Substitutions in a minibinder against a DUF3599 family protein

Target sequence: MSFQLPPIPEAILNTEVTITSNSGCDDFGNLLPDAINKSMFRYEFEKLVNKTQEGLNIRYIVNLFCNKLNFVVSEGDNVSFVIPDYCLIKGVVQSVSFPPNPDGSIHHFEIVVGEVTEHEL

Starting design, a 79-residue minibinder: GAKDLSDEELARLAAAVMSGEVPKSEEVADVLIEFLDKQGYKLFRIRARAARRIAREIDDPDERRAALRRELEPKRPFV

The two are predicted to dock like this:
């Protein structure tokens, strides 16, 4: 089996997303500077519905997709992006995955952003 | 038939759907989705499922293409 799926078309990677990494502290407890990185992604919202004793709990997460990243993205990083004429979305990275090509190389990146909130522009 | 599509043909269909083309039939979309489920590529599956829904709901090819392309634009999920 030697087929390979094509890359994600660049035309649909149409949203600039800001990812801010909190570097934490050094050995002495001093805060290290945050890293701020931006890249073009495709976003897709996903609705999570849970039944509880009080009824349905509805939450939204965001999946981010791109072909290549020039910086590291880690669980806990802060994410923000603008949906034009609508809102600013904020959330926290919950997971990063690297679906492979048949040869084992990375095909693309998928980032799960946890429960997101919307903010007025 | 749709069940006779090779992996290479299915990969080409996946690319077409990602670019806003709708499969000829719901049966072709079903086979594509099954293929994509094996690959574990979430975005491709999301787009293929949207294309299947559009193929089911809209008969006119030009309206299908327009509908799928609208789903490629930024969305307002909280409306």
């Amino acid at each position: 089996m030697s087929f390979q799926l094509p890359p994600i078309p660049e035309a649909i990677l149409n949203t600039e997303v800001t990812i801010t990494s909190n570097s934490g502290c050094d050995d002495f407890g001093n805060l290290l500077p945050d890293a701020i990185n931006k890249s073009m992604f495709r976003y897709e919202f996903e609705k999570l519905v849970n039944k509880t004793q009080e009824g349905l709990n509805i939450r939204y997460i965001v999946n981010l997709f791109c072909n290549k990243l020039n910086f590291v993205v880690s669980e806990g990083d802060n994410v923000s992006f603008v949906i034009p004429d609508y809102c600013l979305i904020k959330g926290v990275v919950q997971s990063v995955s690297f679906p492979p090509n048949p040869d084992g190389s990375i095909h693309h990146f998928e980032i799960v952003v946890g429960e997101v909130t919307e903010h007025e522009l | 038939g749709a069940k006779d599509l090779s992996d290479e043909e299915l990969a080409r269909l996946a690319a077409a759907v990602m670019s806003g083309e709708v499969p000829k039939s719901e049966e072709v979309a079903d086979v594509l989705i099954e293929f994509l489920d094996k690959q574990g590529y979430k975005l491709f599956r999301i787009r293929a499922r949207a294309a299947r829904r559009i193929a089911r709901e809209i008969d006119d090819p030009d309206e299908r293409r327009a509908a799928l392309r609208r789903e490629l634009e930024p969305k307002r999920p909280f409306v």

In the starting complex, the binder's first two helices lay against the target's largely nonpolar N-terminal stretch, from Phe3 to Pro9. The third helix and the loop before it met target strand residues including Arg42, Glu44 and Phe65, and loop residues Pro99, His107 and His108. The fourth helix and tail ran past target Ile12 toward Phe45, Tyr60 and Tyr86. All structures and effects on binding described here were computational predictions, not measurements.

1. Binding by the Y41K+I46M candidate was predicted to resemble that of the running best, the starting design, which was retained. In the binder's loop, Lys41 kept the tyrosine's contacts with target Leu5, Pro99, His107 and His108, and a hydrogen bond to the Pro100 backbone. In the third helix, Met46 replaced isoleucine against target Glu44. Both long side chains apparently supplied enough hydrocarbon surface to stand in.

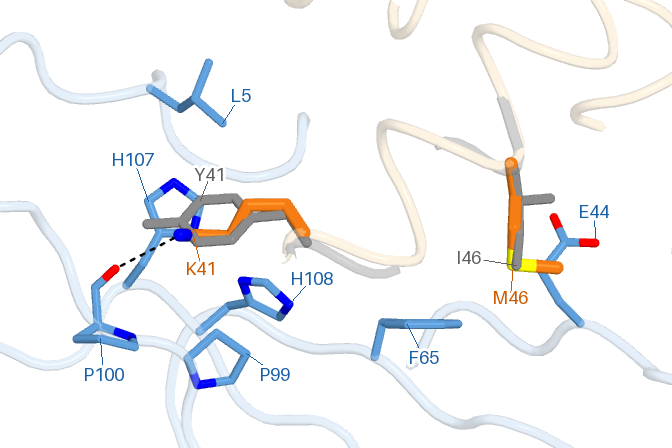
Y41K+I46M near target Leu5, Glu44, Pro99 and His107, with old side chains in gray, new ones in orange and target residues in blue. In every panel, a dashed line is a polar contact in that particular model; the text follows the consensus of the predictions, so the two can differ.

2. D7G+Y41F was predicted to be binding-neutral and was not kept. Glycine in the first helix gave up most of Asp7's contact with target Phe3. Binder Phe41, lacking the hydroxyl, lost the hydrogen bond to target Pro100 but still lay against that residue and the tyrosine's other neighbors. That bond therefore seemed dispensable.

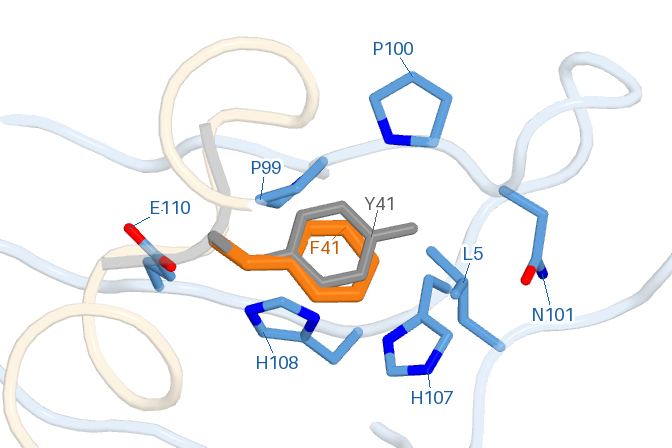
Y41F among target Leu5, Pro99, Pro100, His107 and His108.

3. The predicted effect of S19T+R76I+F78Y on binding was neutral, and the running best stood. Thr19 lost the serine's faint contact with target Pro9. In the tail, Ile76 exchanged a hydrogen bond to the target's Asp85 backbone for nonpolar contact with Ile83, while staying against Tyr86. Binder Phe78 had nestled among target Phe45, Tyr60, Tyr86, Ile89 and Glu118, whereas Tyr78 only hydrogen-bonded to Glu118. The new interactions may have offset those lost.

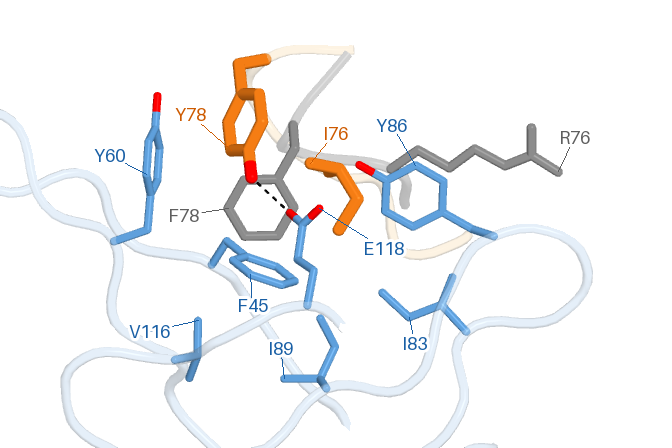
F78Y and R76I near target Phe45, Tyr60, Ile83, Tyr86 and Glu118.

4. K42M+I46A was computed to be a probable loss in affinity and was dropped. In the third helix, Met42 stayed against target Phe65 but could not reproduce the lysine's hydrogen bond to Asn63. Ala46 no longer reached target Glu44, and binder Leu43 lost contact with target Arg42 and Glu44. Either substitution could have loosened the helix's fit.

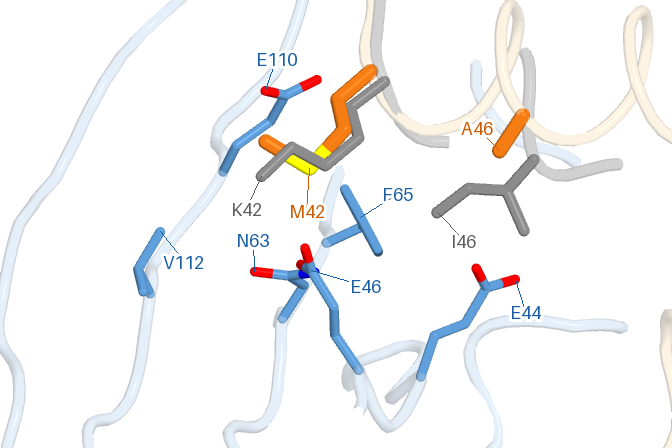
K42M+I46A beside target Glu44, Asn63, Phe65 and Glu110.

5. I46K+R76G was predicted to destabilize binding and was set aside. Binder Lys46 formed a salt bridge with target Glu44, but Leu43 again lost its contacts with target Arg42 and Glu44. Gly76 gave up the arginine's interactions with target Asp85 and Tyr86 and merely grazed Phe45. An exposed salt bridge, which must compete with water, plausibly could not repay the lost packing.

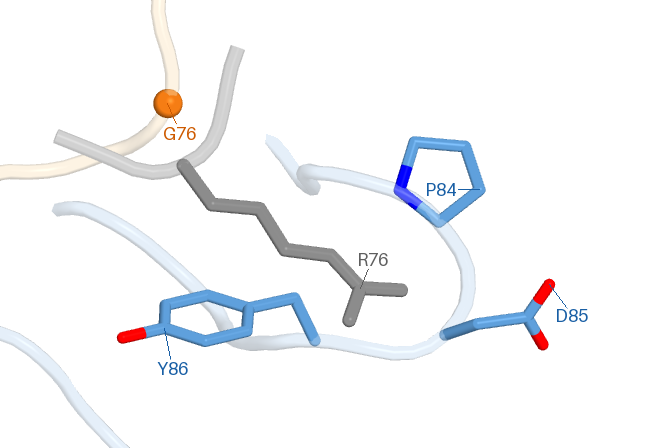
R76G near target Pro84, Asp85 and Tyr86.

6. In the I46V+K75S+P77A candidate, predicted recognition of the target was much poorer, and it was discarded. In the running best, binder Ile46 had touched target Glu44, Lys75 had formed a salt bridge with it, and Pro77 had rested on target Phe45. Shortening these side chains and removing the proline's rigidity may have weakened several supports at once, but the candidate could not be placed reliably on the target, so its contacts were unknown.

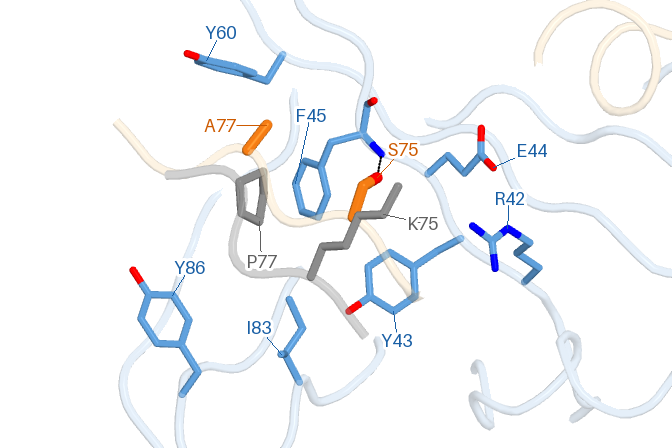
P77A and K75S near target Arg42, Tyr43, Glu44 and Phe45.

7. Predicted binding by I46K+R76K+F78L trailed that of the running best, which stayed in place. Binder Lys46 both touched target Glu44 and formed a salt bridge with it. Lys76 remained against target Tyr86 but lost the bond to Asp85, and Leu78 left the phenylalanine's largely aromatic surroundings, making only a backbone hydrogen bond to target Tyr60. Binder Lys42 also lost contact with target Phe65. The decline could not be assigned to one substitution.

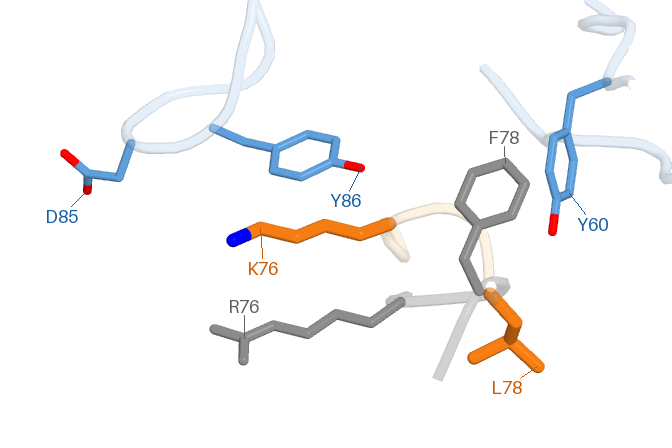
F78L and R76K near target Tyr60, Asp85 and Tyr86, with the old binder laid onto the new pose.

8. D7F+S19W+F78H was binding-neutral in the prediction and was not adopted. In the first helix, Phe7 reached beyond target Phe3 to Leu5 and Pro102, and Trp19 lay against target Pro9, which serine had only brushed. Of the former contacts at binder position 78, histidine kept just target Tyr60. Added nonpolar contact in the helix may have balanced a loss in the tail.

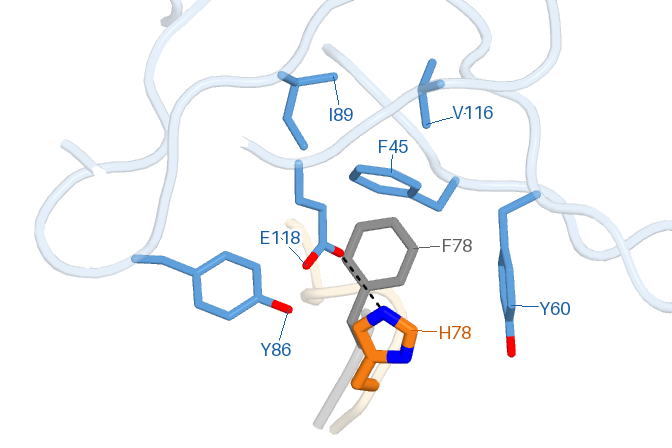
F78H near target Phe45, Tyr60, Tyr86 and Ile89.

9. The computed effect of A11D+S19A+F78L on binding was negative, leaving the starting design as the running best. Binder Asp11 pressed a charge against target Leu5, which alanine had scarcely met, and binder Gln39 lost its contact there. Ala19 made no lasting contact, and Leu78 again offered only a backbone hydrogen bond to target Tyr60. Both the carboxylate beside a nonpolar residue and the missing ring were plausible costs.

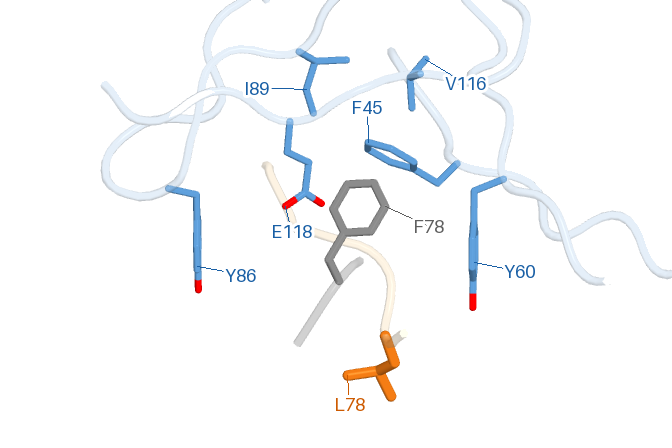
F78L near target Phe45, Tyr60, Tyr86 and Ile89.

10. E73F+F78L was computed to be a probable gain in affinity and became the running best. Just after the fourth helix, Glu73 had only skimmed target Arg42, whereas Phe73 settled against target Ala11 and Ile12, a nonpolar patch suited to its ring. Leu78 made little contact, while binder Pro77 gained target Ile83 and Tyr86. Because F78L had appeared in two candidates with weaker predicted binding, Phe73 was the likelier contributor, although it was not tested alone.

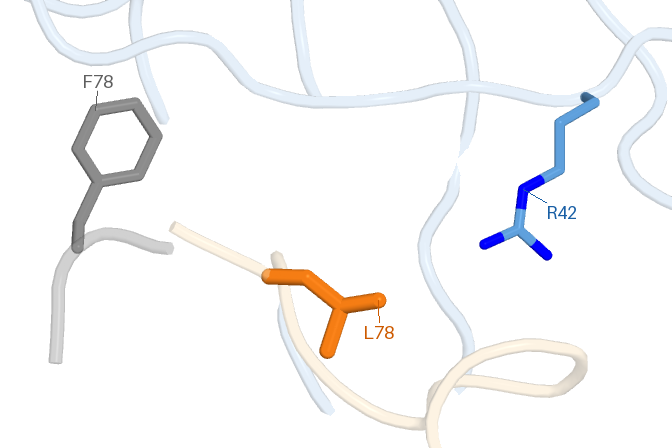
F78L near target Arg42, with the old binder laid onto the new pose.

11. Q39K+F73E+R76K was predicted to destabilize binding strongly and was rejected. Returning glutamate to binder position 73 uncovered target Ala11 and Ile12, leaving a backbone hydrogen bond to Arg42. In the second helix, Lys39 had only a faint version of the glutamine's contact with target Leu5, while in the tail Lys76 stayed against target Tyr86. Loss of the ring was a likely cause, perhaps compounded by the continued absence of binder Phe78.

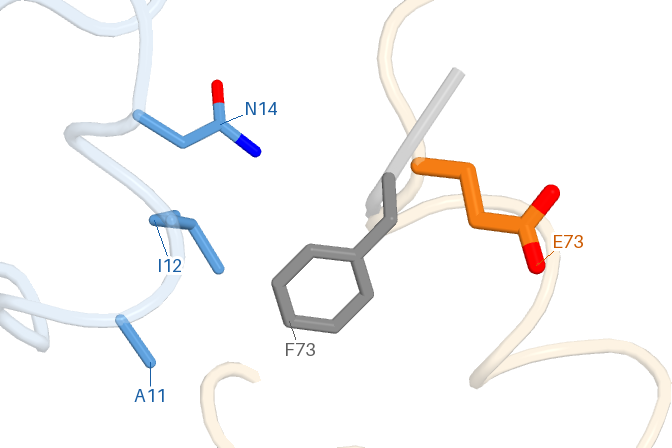
F73E beside target Ala11, Ile12 and Asn14.

12. In the A2P+S19N candidate, predicted recognition of the target was better, and both substitutions were carried forward. Near the binder's N-terminus, Pro2 made no stable contact, like the alanine before it. Asn19 approached target Pro9 as faintly as serine had. The contacts did not explain the gain.

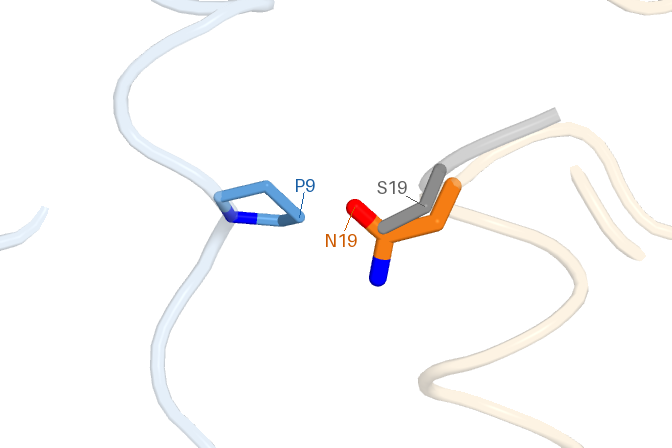
S19N near target Pro9.

13. Predicted binding by F35W+Q39R+Y41F surpassed that of the running best, which this candidate replaced. In the second helix, Phe35 had only grazed target Leu5, but the larger Trp35 covered both Phe3 and Leu5. Arg39 lay against target Phe3, whereas glutamine had touched Leu5. Binder Phe41 kept the tyrosine's packing without its hydrogen bond, and binder Phe44 gained target Pro6. Fuller coverage of the target's nonpolar N-terminus was a reasonable explanation, though the individual contributions were not separated.

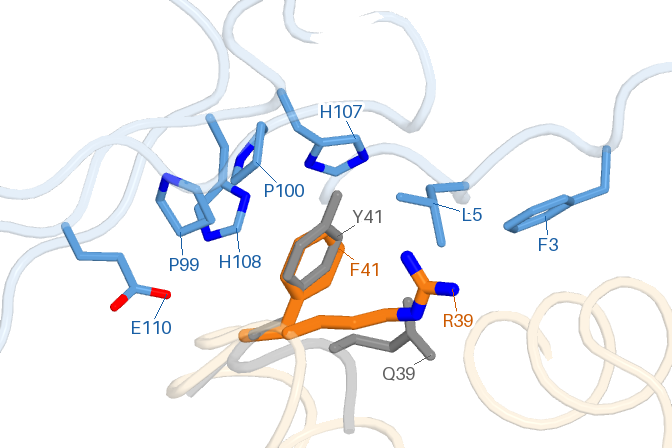
Y41F and Q39R near target Phe3, Leu5, Pro99 and His107.

14. A14L+F73D was a large predicted loss for binding and was not kept. In the first helix, Leu14 made fuller contact with target Pro6 than alanine had, but binder Phe44 lost its own contact there. Asp73, short and charged, left target Ala11 and Ile12 and only brushed Arg42. The pattern again suggested that this patch needed nonpolar cover.

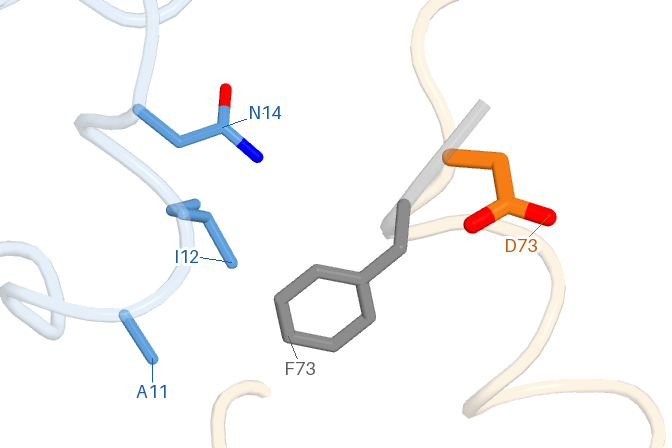
F73D beside target Ala11, Ile12 and Asn14.

15. The predicted effect of A55V+F73A on binding was negative, and the running best was unchanged. Binder position 55, in the third helix, had no lasting target contact before or after. Ala73 kept only a backbone hydrogen bond to target Arg42, with none of the ring's contacts at Ala11 and Ile12. Since no charge was introduced, the missing ring itself appeared costly, although an indirect effect of Val55 remained possible.

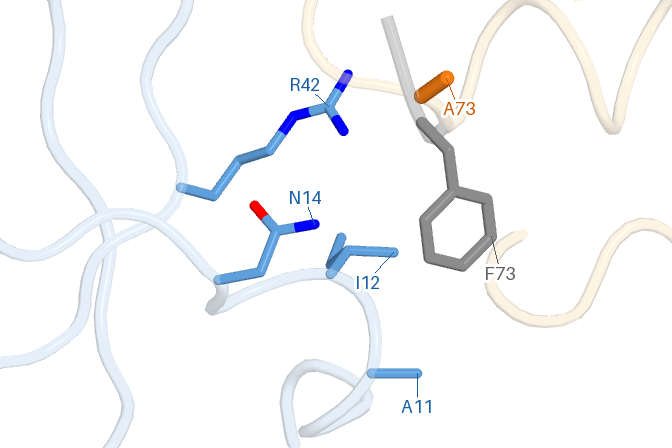
F73A near target Ala11, Ile12, Asn14 and Arg42.

16. M18E+L72F+F73L was computed to be a probable large loss in affinity and was discarded. Binder Glu18 put a charge where methionine had met target Pro9. Phe72 preserved the leucine's contact with target Ile12, but Leu73 did not engage Ala11 or Ile12. Binder Arg47 also lost its salt bridge with target Glu44. Nonpolar character alone at position 73 seemed insufficient, though the accompanying substitutions may have shared the blame.

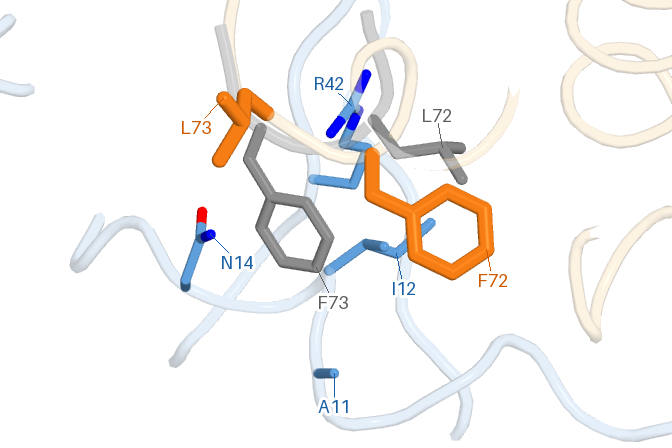
L72F and F73L near target Ala11, Ile12, Asn14 and Arg42.

The best design overall was candidate 13, which carried A2P+S19N+F35W+Q39R+Y41F+E73F+F78L. Its interface was modelled with confidence, and its predicted binding was far better than that of the starting design.

Final sequence: GPKDLSDEELARLAAAVMNGEVPKSEEVADVLIEWLDKRGFKLFRIRARAARRIAREIDDPDERRAALRRELFPKRPLV

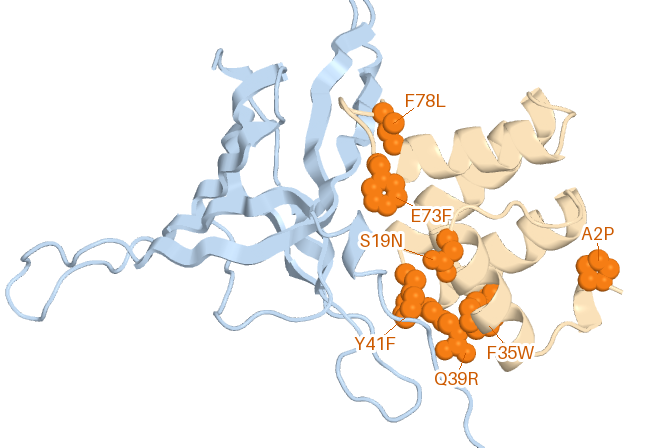
The whole final complex, with the target in pale blue, the binder in pale orange and side chains that differ from the start as orange spheres.

The predictions most consistently favored an aromatic ring at binder position 73, over target Ala11 and Ile12. Every candidate that replaced it, with glutamate, aspartate, alanine or leucine, fared worse, although each carried other substitutions. They also favored broad coverage of the target's N-terminal stretch, provided by binder Trp35 and Arg39 at Phe3, Trp35 and Phe41 at Leu5, Phe44 at Pro6 and Ile8, and Met18 at Pro9. Position 41 accepted tyrosine, phenylalanine or lysine, suggesting that a sizable side chain mattered more than a hydroxyl.

Along the target's strands, the favored designs kept binder Lys42 hydrogen-bonded to Asn63, Leu43 against Phe65, and Ile46 and Arg47 at Glu44. Methionine was tolerated at position 46. In the tail, binder Pro77 rested among target Phe45, Ile83 and Tyr86, and leucine at 78 appeared in improved designs only alongside Phe73. With the caveat that no substitution was tested singly, the predictions argued against removing Phe73, placing acidic residues at binder positions 11 or 18 beside the nonpolar N-terminus, introducing a smaller side chain or lysine at 46, and trimming several tail side chains at once.